The binder covered a surface of peptidyl-tRNA hydrolase made of helices and loops, where a polar, acidic stretch lay beside a hydrophobic patch bordered by lysines. All structures and binding effects described here were predicted by computation, and none was measured at the bench.

Target sequence: MALKLYIAVLDEMPDFMVPTLVAHAVLAAHLQFVQDADAESYKNWLEHSFRKVVVKVNQKEFDKIAQLKCYLGHESTVLDAKKSCAVVFPISQDTIPNVLKFAKMWKPMLN

Starting antibody Fv: VH: EVQLVESGGGLVQPGGSLRLSCAASGYTFSGGYLHWVRQAPGKGLEWVGYNFPSSGITNYNEKFKGRFTISSDKSKNTAYLQMNSLRAEDTAVYYCSRERSKNSLGYWGQGTLVTVSS VL: DIQMTQSPSSLSASVGDRVTITCRASQAVSNFLAWYQQKPGKAPKLLIYSASTLQTGVPSRFSGSGSGTDFTLTISSLQPEDFATYYCQEGLWIPNTFGQGTKVEIK

Predicted starting complex, target first:
């Protein structure tokens, strides 16, 4: 089964900040996840799948996702620097938690 | 060979404090999640939390947050569990364990007994 | 918190029997599921991780299956050294949760 790395972003985050927030969070998560020498699942994702999914979530959904194995990030200049991005350890698609299964893909508001 | 040795257990009165140590060898200490798990006499296993030594990131079972603090010292290849405001129900064998993958616990110490009693 | 329910809580079996232990999670845990063996006075020993992957040094008579919420540990031909307590454990959620254990006893 293909592994995916889910990145959950609070729907309160201004759209223009989301690309940089996600880039920072994924890089920081990588530095943590790759240091586990026995993290076979992460290395398999890194070497084969490399797929990422960015989802937009409300606070209730975010709090639940934050209980998963994940890295929590934030942007220091908005939302009072609260945790606003969660990078979930790579997970198989066939049996994922409902909070990820039904999350909406992140899309910017059209101008 | 991965080896983990817990120490610091003993008898303590309710309200007291203890610091447990977990001396690690045989792997790159900073690159592995280090977990604490406890087992009350005759009971099952209970996850306390983990630390990732290279970053200092920790996660706790909320049940212990505020009373227990997990930390590590990379220069000594040692993890710590600081336990404060101890209660009789904290009596247990405390294990440290190195994660294998996905929070599974592949390598265990022998455990150290903490007894909280008047 | 995730509830992890093992069945049965205990069982009696003879050497050579096929033994099956099940574990059910109250929410999906993907394949973040491990099985442990524990003998009295000893630390737990990892048998299976990622639901079905055998840990190094564990005999091939042990196998794991399942994903999501329903998981099974199978011992294909029980040996004298396999009389122990077995625990499942999910690793996707915080806190990580162990099942209540299954004691396997000699009949």
């Amino acid at each position: 089964m293909a592994l995916k790395l889910y990145i959950a972003v609070l729907d309160e985050m201004p759209d223009f900040m989301v690309p940089t927030l996600v880039a920072h969070a994924v890089l920081a998560a990588h530095l943590q996840f790759v240091q586990d020498a026995d993290a076979e699942s992460y290395k398999n994702w890194l070497e084969h799948s490399f797929r990422k999914v960015v989802v937009k979530v409300n606070q209730k959904e975010f709090d639940k996702i934050a209980q998963l194995k994940c890295y929590l990030g934030h942007e220091s200049t908005v939302l009072d620097a609260k945790k606003s991005c969660a990078v979930v350890f790579p997970i198989s698609q066939d049996t994922i938690p409902n909070v990820l299964k039904f999350a909406k893909m992140w899309k910017p508001m059209l101008n | 060979e991965v080896q983990l040795v817990e120490s610091g257990g003993g008898l303590v009165q309710p309200g007291g404090s203890l610091r447990l140590s977990c001396a690690a060898s045989g792997y790159t200490f900073s690159g592995g999640y280090l977990h604490w798990v406890r087992q009350a006499p005759g009971k099952g296993l209970e996850w306390v939390g983990y630390n990732f030594p290279s970053s200092g990131i920790t996660n706790y079972n909320e049940k212990f947050k505020g009373r227990f603090t997990i930390s590590s010292d990379k220069s000594k290849n040692t993890a710590y569990l600081q336990m404060n405001s101890l209660r009789a129900e904290d009596t247990a064998v405390y294990y440290c364990s190195r994660e294998r993958s996905k929070n599974s616990l592949g390598y265990w110490g022998q455990g150290t007994l903490v007894t909280v009693s008047s | 918190d995730i509830q992890m329910t093992q069945s049965p809580s205990s069982l009696s079996a003879s050497v050579g029997d096929r033994v099956t232990i099940t574990c059910r999670a109250s929410q999906a845990v993907s394949n973040f599921l491990a099985w442990y063996q524990q003998k009295p006075g000893k630390a737990p020993k990892l048998l299976i991780y990622s639901a079905s992957t055998l840990q190094t040094g564990v005999p091939s008579r042990f196998s794991g299956s399942g994903s999501g919420t329903d998981f099974t540990l199978t011992i294909s031909s029980l040996q004298p050294e396999d009389f122990a307590t077995y625990y499942c454990q999910e690793g996707l959620w915080i806190p990580n949760t162990f099942g209540q254990g299954t004691k396997v006893e000699i009949k």

Binder residues are marked HC (heavy chain) or LC (light chain) and numbered sequentially along each chain; unmarked residues belong to the target. Each step modified the template, meaning the best design up to that point.

Step 1 combined HC S55D with LC F32M, and predicted affinity decreased sharply. LC Phe32, in CDR-L1, had rested against Lys69 and Phe89, while HC Ser55, in CDR-H2, only grazed Gln32. The variant could not be placed reliably on the target. Losing the aromatic ring was a plausible cause, but the two changes were not separated.

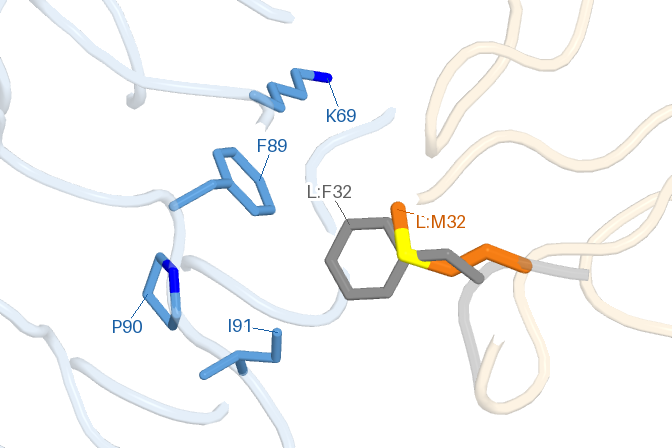
LC F32M beside Lys69, Phe89 and Ile91, with the old side chain in gray, the new one in orange and target residues in blue. Each close-up shows one of several predicted models, with close polar atoms joined by dashes; the text follows the consensus of the predictions, so the two can differ.

Step 2, HC R98K, brought a large decrease in predicted affinity. This arginine at the base of CDR-H3 had made only marginal contact with Ala37, yet the lysine variant had no dependable binding pose. The contacts did not explain the loss.

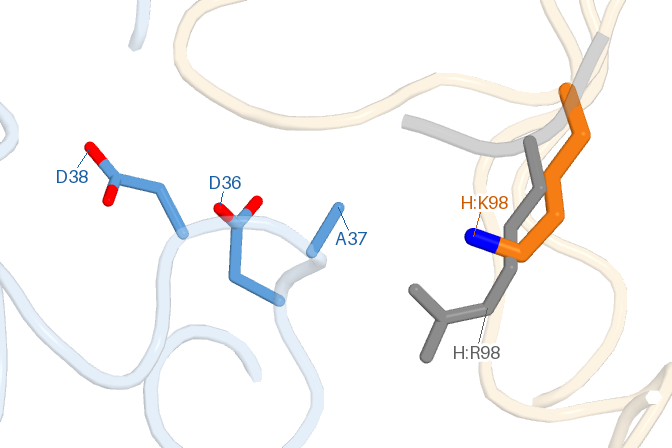
HC R98K near Asp36, Ala37 and Asp38.

With LC A28D in step 3, predicted affinity decreased steeply. The CDR-L1 alanine had sat at the edge of Thr95, Ile96 and Pro97, and no convincing complex emerged with aspartate. A carboxylate may have been hard to accommodate beside this largely nonpolar loop.

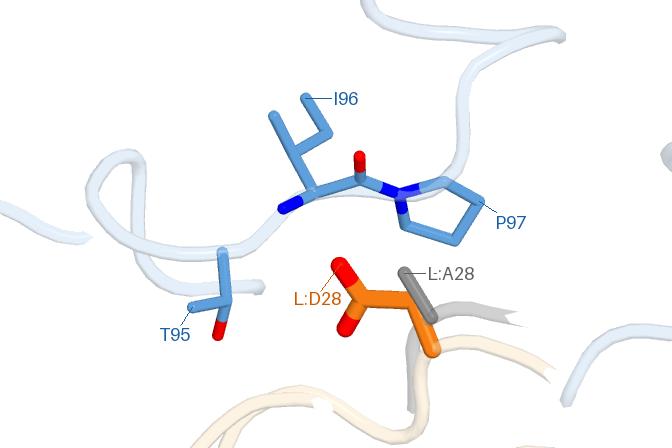
LC A28D next to Thr95, Ile96 and Pro97.

Step 4 introduced HC G31S, and predicted affinity increased. In CDR-H1, glycine had only brushed Gln35, Asp36 and Ala37, whereas serine settled against Gln35. The small side chain probably added contact surface and may also have steadied the loop. This variant became the template.

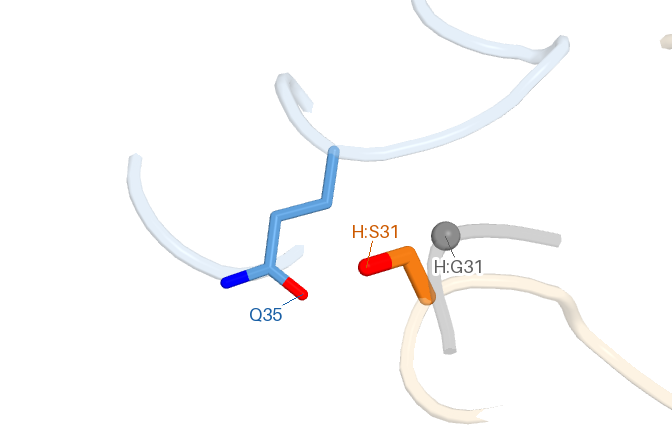
HC G31S beside Gln35.

In step 5, LC W93Y greatly decreased predicted affinity. The CDR-L3 tryptophan had spanned Lys64, Gln67, Leu68 and Pro97, and with tyrosine the binding mode became uncertain. An aromatic ring alone was apparently insufficient, which suggested that the breadth of the indole mattered.

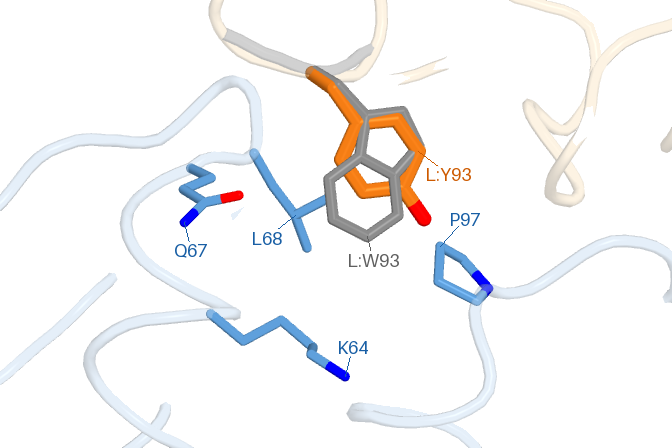
LC W93Y, laid onto the template's pose, with Lys64, Gln67, Leu68 and Pro97.

Step 6 was HC I57L, with a large decrease in predicted affinity. The CDR-H2 isoleucine had leaned on Tyr71; the leucine variant gave no trustworthy pose. These side chains share size and hydrophobicity, so their different branching was a possible cause.

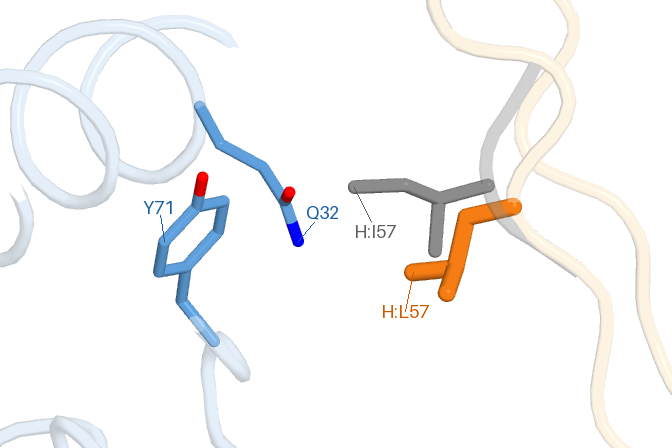
HC I57L near Gln32 and Tyr71.

HC S54D followed in step 7, and predicted affinity decreased. The serine, also in CDR-H2, had hydrogen-bonded to Gln35, but aspartate hardly engaged that residue. Unlike a hydroxyl, a carboxylate cannot donate a hydrogen bond, which may have accounted for the loss.

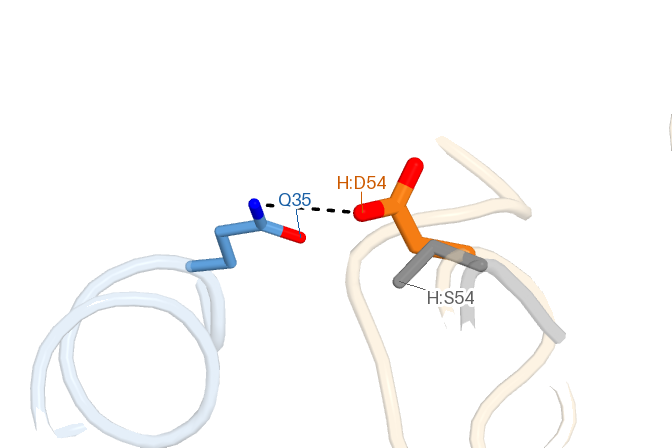
HC S54D beside Gln35.

Step 8 paired LC S50A with LC L92R, and predicted affinity decreased severely. LC Ser50, in CDR-L2, had only skimmed Ser41. LC Leu92, in CDR-L3, had nestled among Leu68, Ile91 and Pro97 and shared a backbone hydrogen bond with Lys69. No reliable complex was obtained. A charge in that hydrophobic patch seemed the likelier cause, although neither change was tested alone. The template still carried only HC G31S.

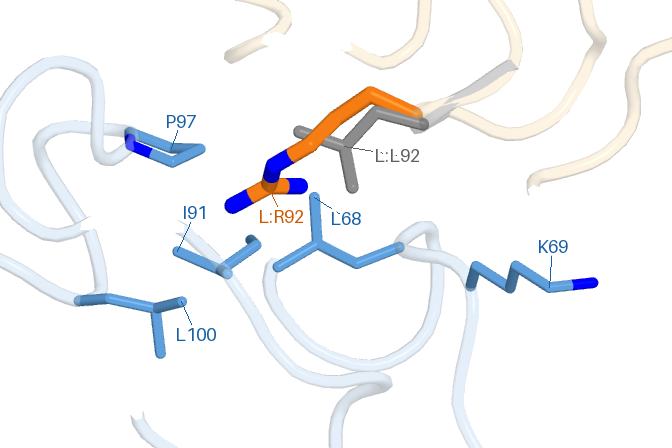
LC L92R, laid onto the template's pose, with Leu68, Lys69, Ile91 and Pro97.

Step 9 joined HC I57Q to HC R98K and produced a large increase in predicted affinity. Where isoleucine had lain against Tyr71, HC Gln57 hydrogen-bonded to Gln32 and the Cys70 backbone. HC Lys98 formed salt bridges with Asp36 and Asp38, in place of the arginine's faint contact with Ala37. Elsewhere, HC Tyr33 and HC Asn103 gained packing against Lys69, and LC Tyr49 gained a hydrogen bond to Glu40.

Both changes entered the template. Because HC R98K alone had been strongly unfavorable in step 2, its effect appeared to depend on context, which now included HC Ser31 as well as HC Gln57. The credit could not be assigned to either new change alone.

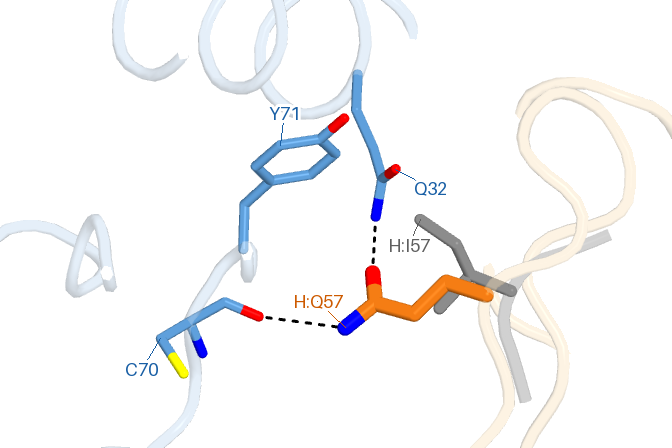
HC I57Q with Gln32, Cys70 and Tyr71.

After HC S55Y in step 10, predicted affinity decreased sharply. The serine had by then acquired a hydrogen bond to Gln32, which tyrosine replaced with simple packing. The bond from HC Gln57 to Cys70 also disappeared, as did the packing of HC Tyr33 and HC Asn103 against Lys69. The bulky ring probably disturbed the fit of its neighbors.

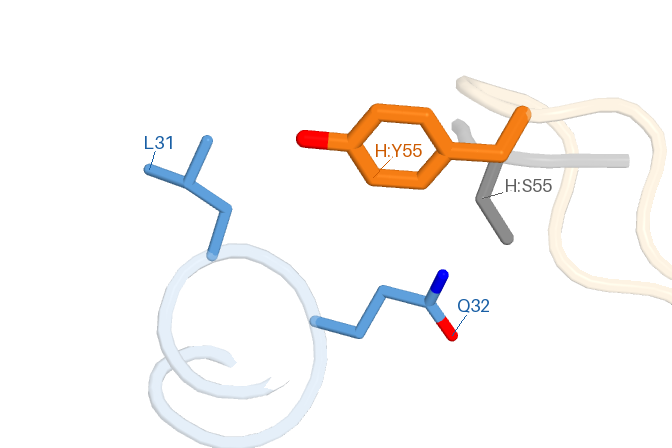
HC S55Y beside Leu31 and Gln32.

Step 11, HC S101D, increased predicted affinity. The CDR-H3 serine had scarcely reached Asp38 and Ser41. Aspartate sat against Ala39 and hydrogen-bonded to the backbone of Glu40 and Ser41 and to the Ser41 hydroxyl. Exposed amides at the start of a helix suit a carboxylate, and these bonds presumably outweighed repulsion from nearby Glu40. Backbone hydrogen bonds also appeared between HC Ser31 and Asp36 and between LC Ser30 and Thr95, and LC Ser30 came up against Ile91. The change was kept in the template.

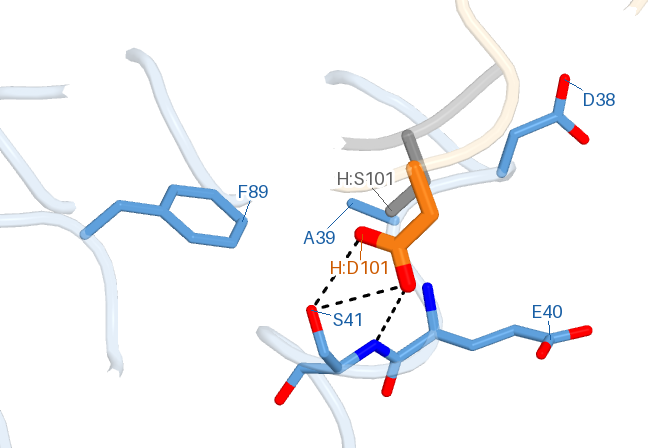
HC S101D with Asp38, Ala39, Glu40 and Ser41.

In step 12, HC Y107K left predicted affinity about the same. The tyrosine at the end of CDR-H3 had lightly touched Asp38, and lysine made no persistent contact. The position seemed too peripheral for a positive charge to help, and the template was retained.

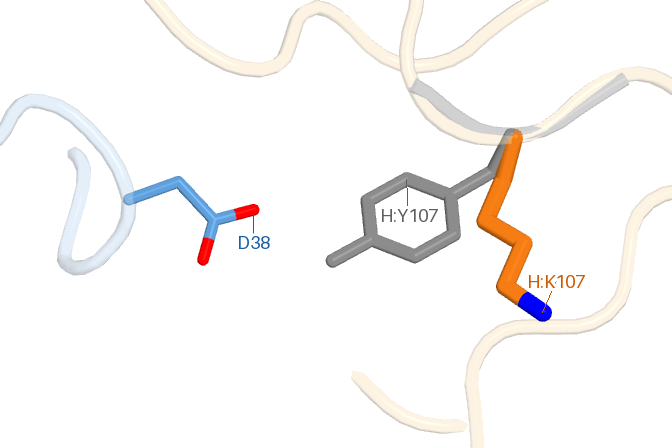
HC Y107K near Asp38.

Step 13 combined LC S30L and LC Y49F; predicted affinity decreased greatly. In CDR-L1, leucine spread over Ile91, Thr95, Ile96 and Pro97 but lacked the serine's backbone bond to Thr95. In the framework, phenylalanine lost the tyrosine's hydrogen bond and most of its contact with Glu40. Packing of LC Ser67 against Thr95 and LC Leu92 against Ile91 was lost too, although HC Arg100 gained packing against Asp38 and HC Asp101 no longer lay close to the Glu40 charge. The gains apparently failed to offset the losses, and neither change could be blamed individually.

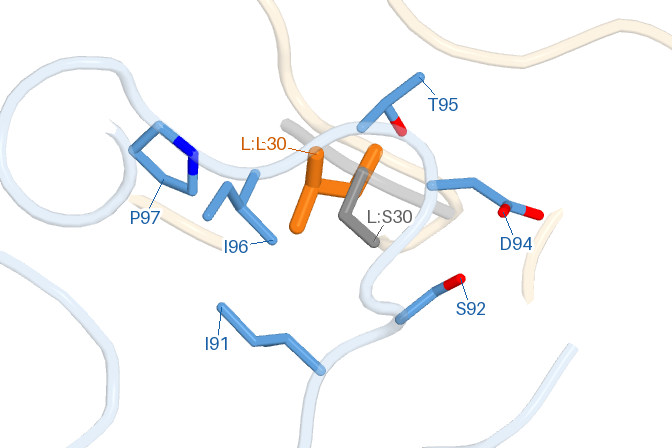
LC S30L with Ile91, Thr95, Ile96 and Pro97.

HC S30G, in step 14, made little difference to predicted affinity. Serine and glycine both merely grazed Gln35, suggesting that this CDR-H1 side chain contributed little. The change was not carried forward.

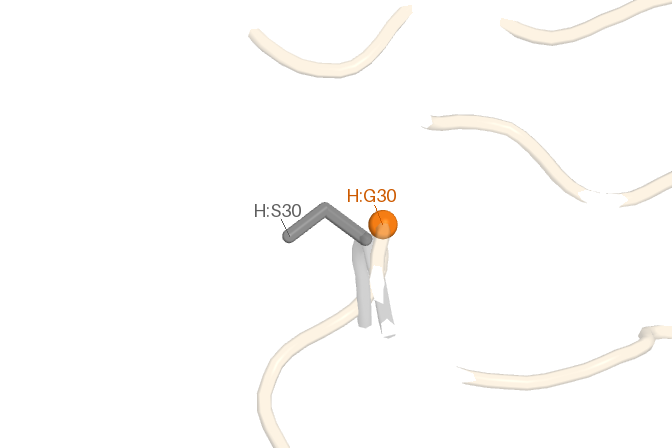
HC S30G, with no target residue close enough to be drawn.

With HC R100V in step 15, predicted affinity held roughly steady. The CDR-H3 arginine had formed a salt bridge with Glu40 and a hydrogen bond to the Asp38 backbone. Valine instead rested on Asp38 and shared a backbone bond with Ala39, while HC Lys102 lost its packing against Ser41 and Phe89. The exchange appeared about even, and the template kept arginine.

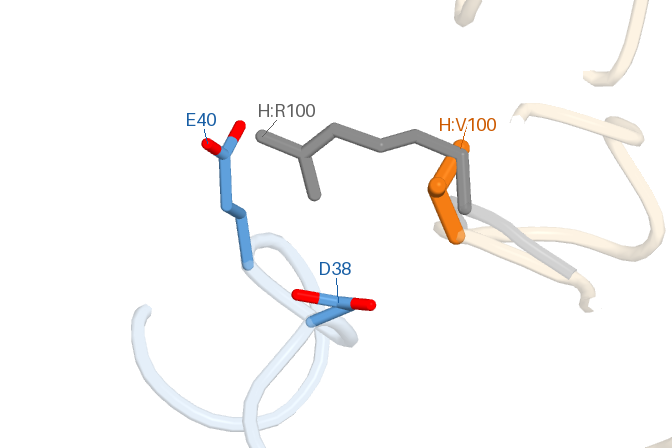
HC R100V near Asp38 and Glu40.

Step 16 introduced HC D101H, and predicted affinity decreased steeply. Histidine kept the hydrogen bonds to Ser41, traded the Glu40 backbone bond for one to the Asp38 backbone, and pressed against Ala39, Glu40, Ser41 and Phe89. However, HC Ser31 lost its bond to Asp36, HC Arg100 its bond to Asp38, and HC Lys102 its packing against Ser41. The larger ring may have made its contacts at the expense of the surrounding fit. The change was dropped.

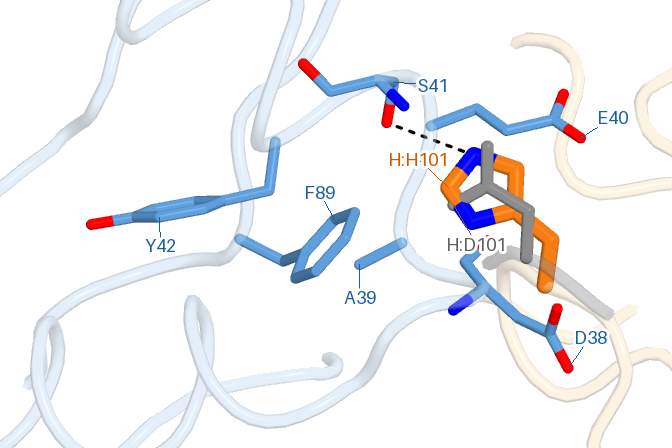
HC D101H with Asp38, Ala39, Glu40, Ser41 and Phe89.

The best design overall was the template from step 11, carrying HC G31S, I57Q, R98K and S101D with an unchanged LC. Its predicted affinity was far higher than that of the starting Fv, and its interface was modelled with confidence.

Final design: VH: EVQLVESGGGLVQPGGSLRLSCAASGYTFSSGYLHWVRQAPGKGLEWVGYNFPSSGQTNYNEKFKGRFTISSDKSKNTAYLQMNSLRAEDTAVYYCSKERDKNSLGYWGQGTLVTVSS VL: DIQMTQSPSSLSASVGDRVTITCRASQAVSNFLAWYQQKPGKAPKLLIYSASTLQTGVPSRFSGSGSGTDFTLTISSLQPEDFATYYCQEGLWIPNTFGQGTKVEIK

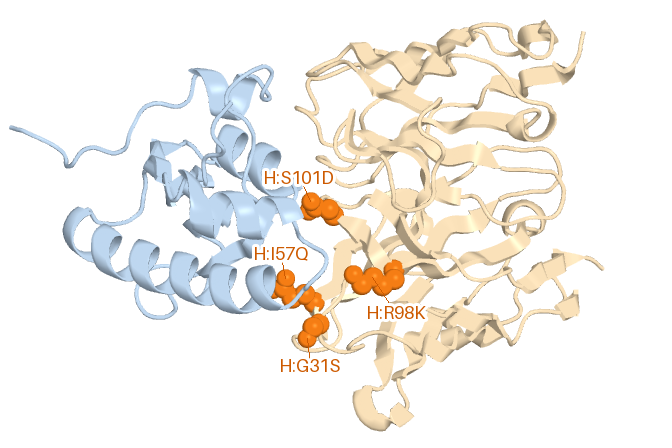
The whole final complex, with the target in pale blue, the binder in pale orange and side chains that differ from the start as orange spheres.

Along the target's acidic stretch, the predictions favored HC Lys98 against Asp36 and Asp38, though only in designs that also had HC Gln57 and HC Ser31, and a compact aspartate at HC 101 against the Glu40 and Ser41 backbone. Around Gln32 and Gln35, they favored small hydrogen-bonding serines at HC 31, 54 and 55, alongside the aromatic HC Tyr33 and HC Phe52. HC Glu99 and HC Asn103, which were never varied, held Lys69.

On the patch formed by Leu68, Phe89, Ile91 and Pro97, the favored designs kept the hydrophobic LC Phe32, LC Leu92 and LC Trp93, while LC Ser30 bonded to Thr95 and LC Tyr49 to Glu40. HC 30, 100 and 107 tolerated the changes tried. The predictions argued against adding charge beside the hydrophobic patch, shrinking its aromatic partners, putting bulky rings at HC 55 or 101, and giving up hydrogen bonds around Gln32, Gln35 or Thr95.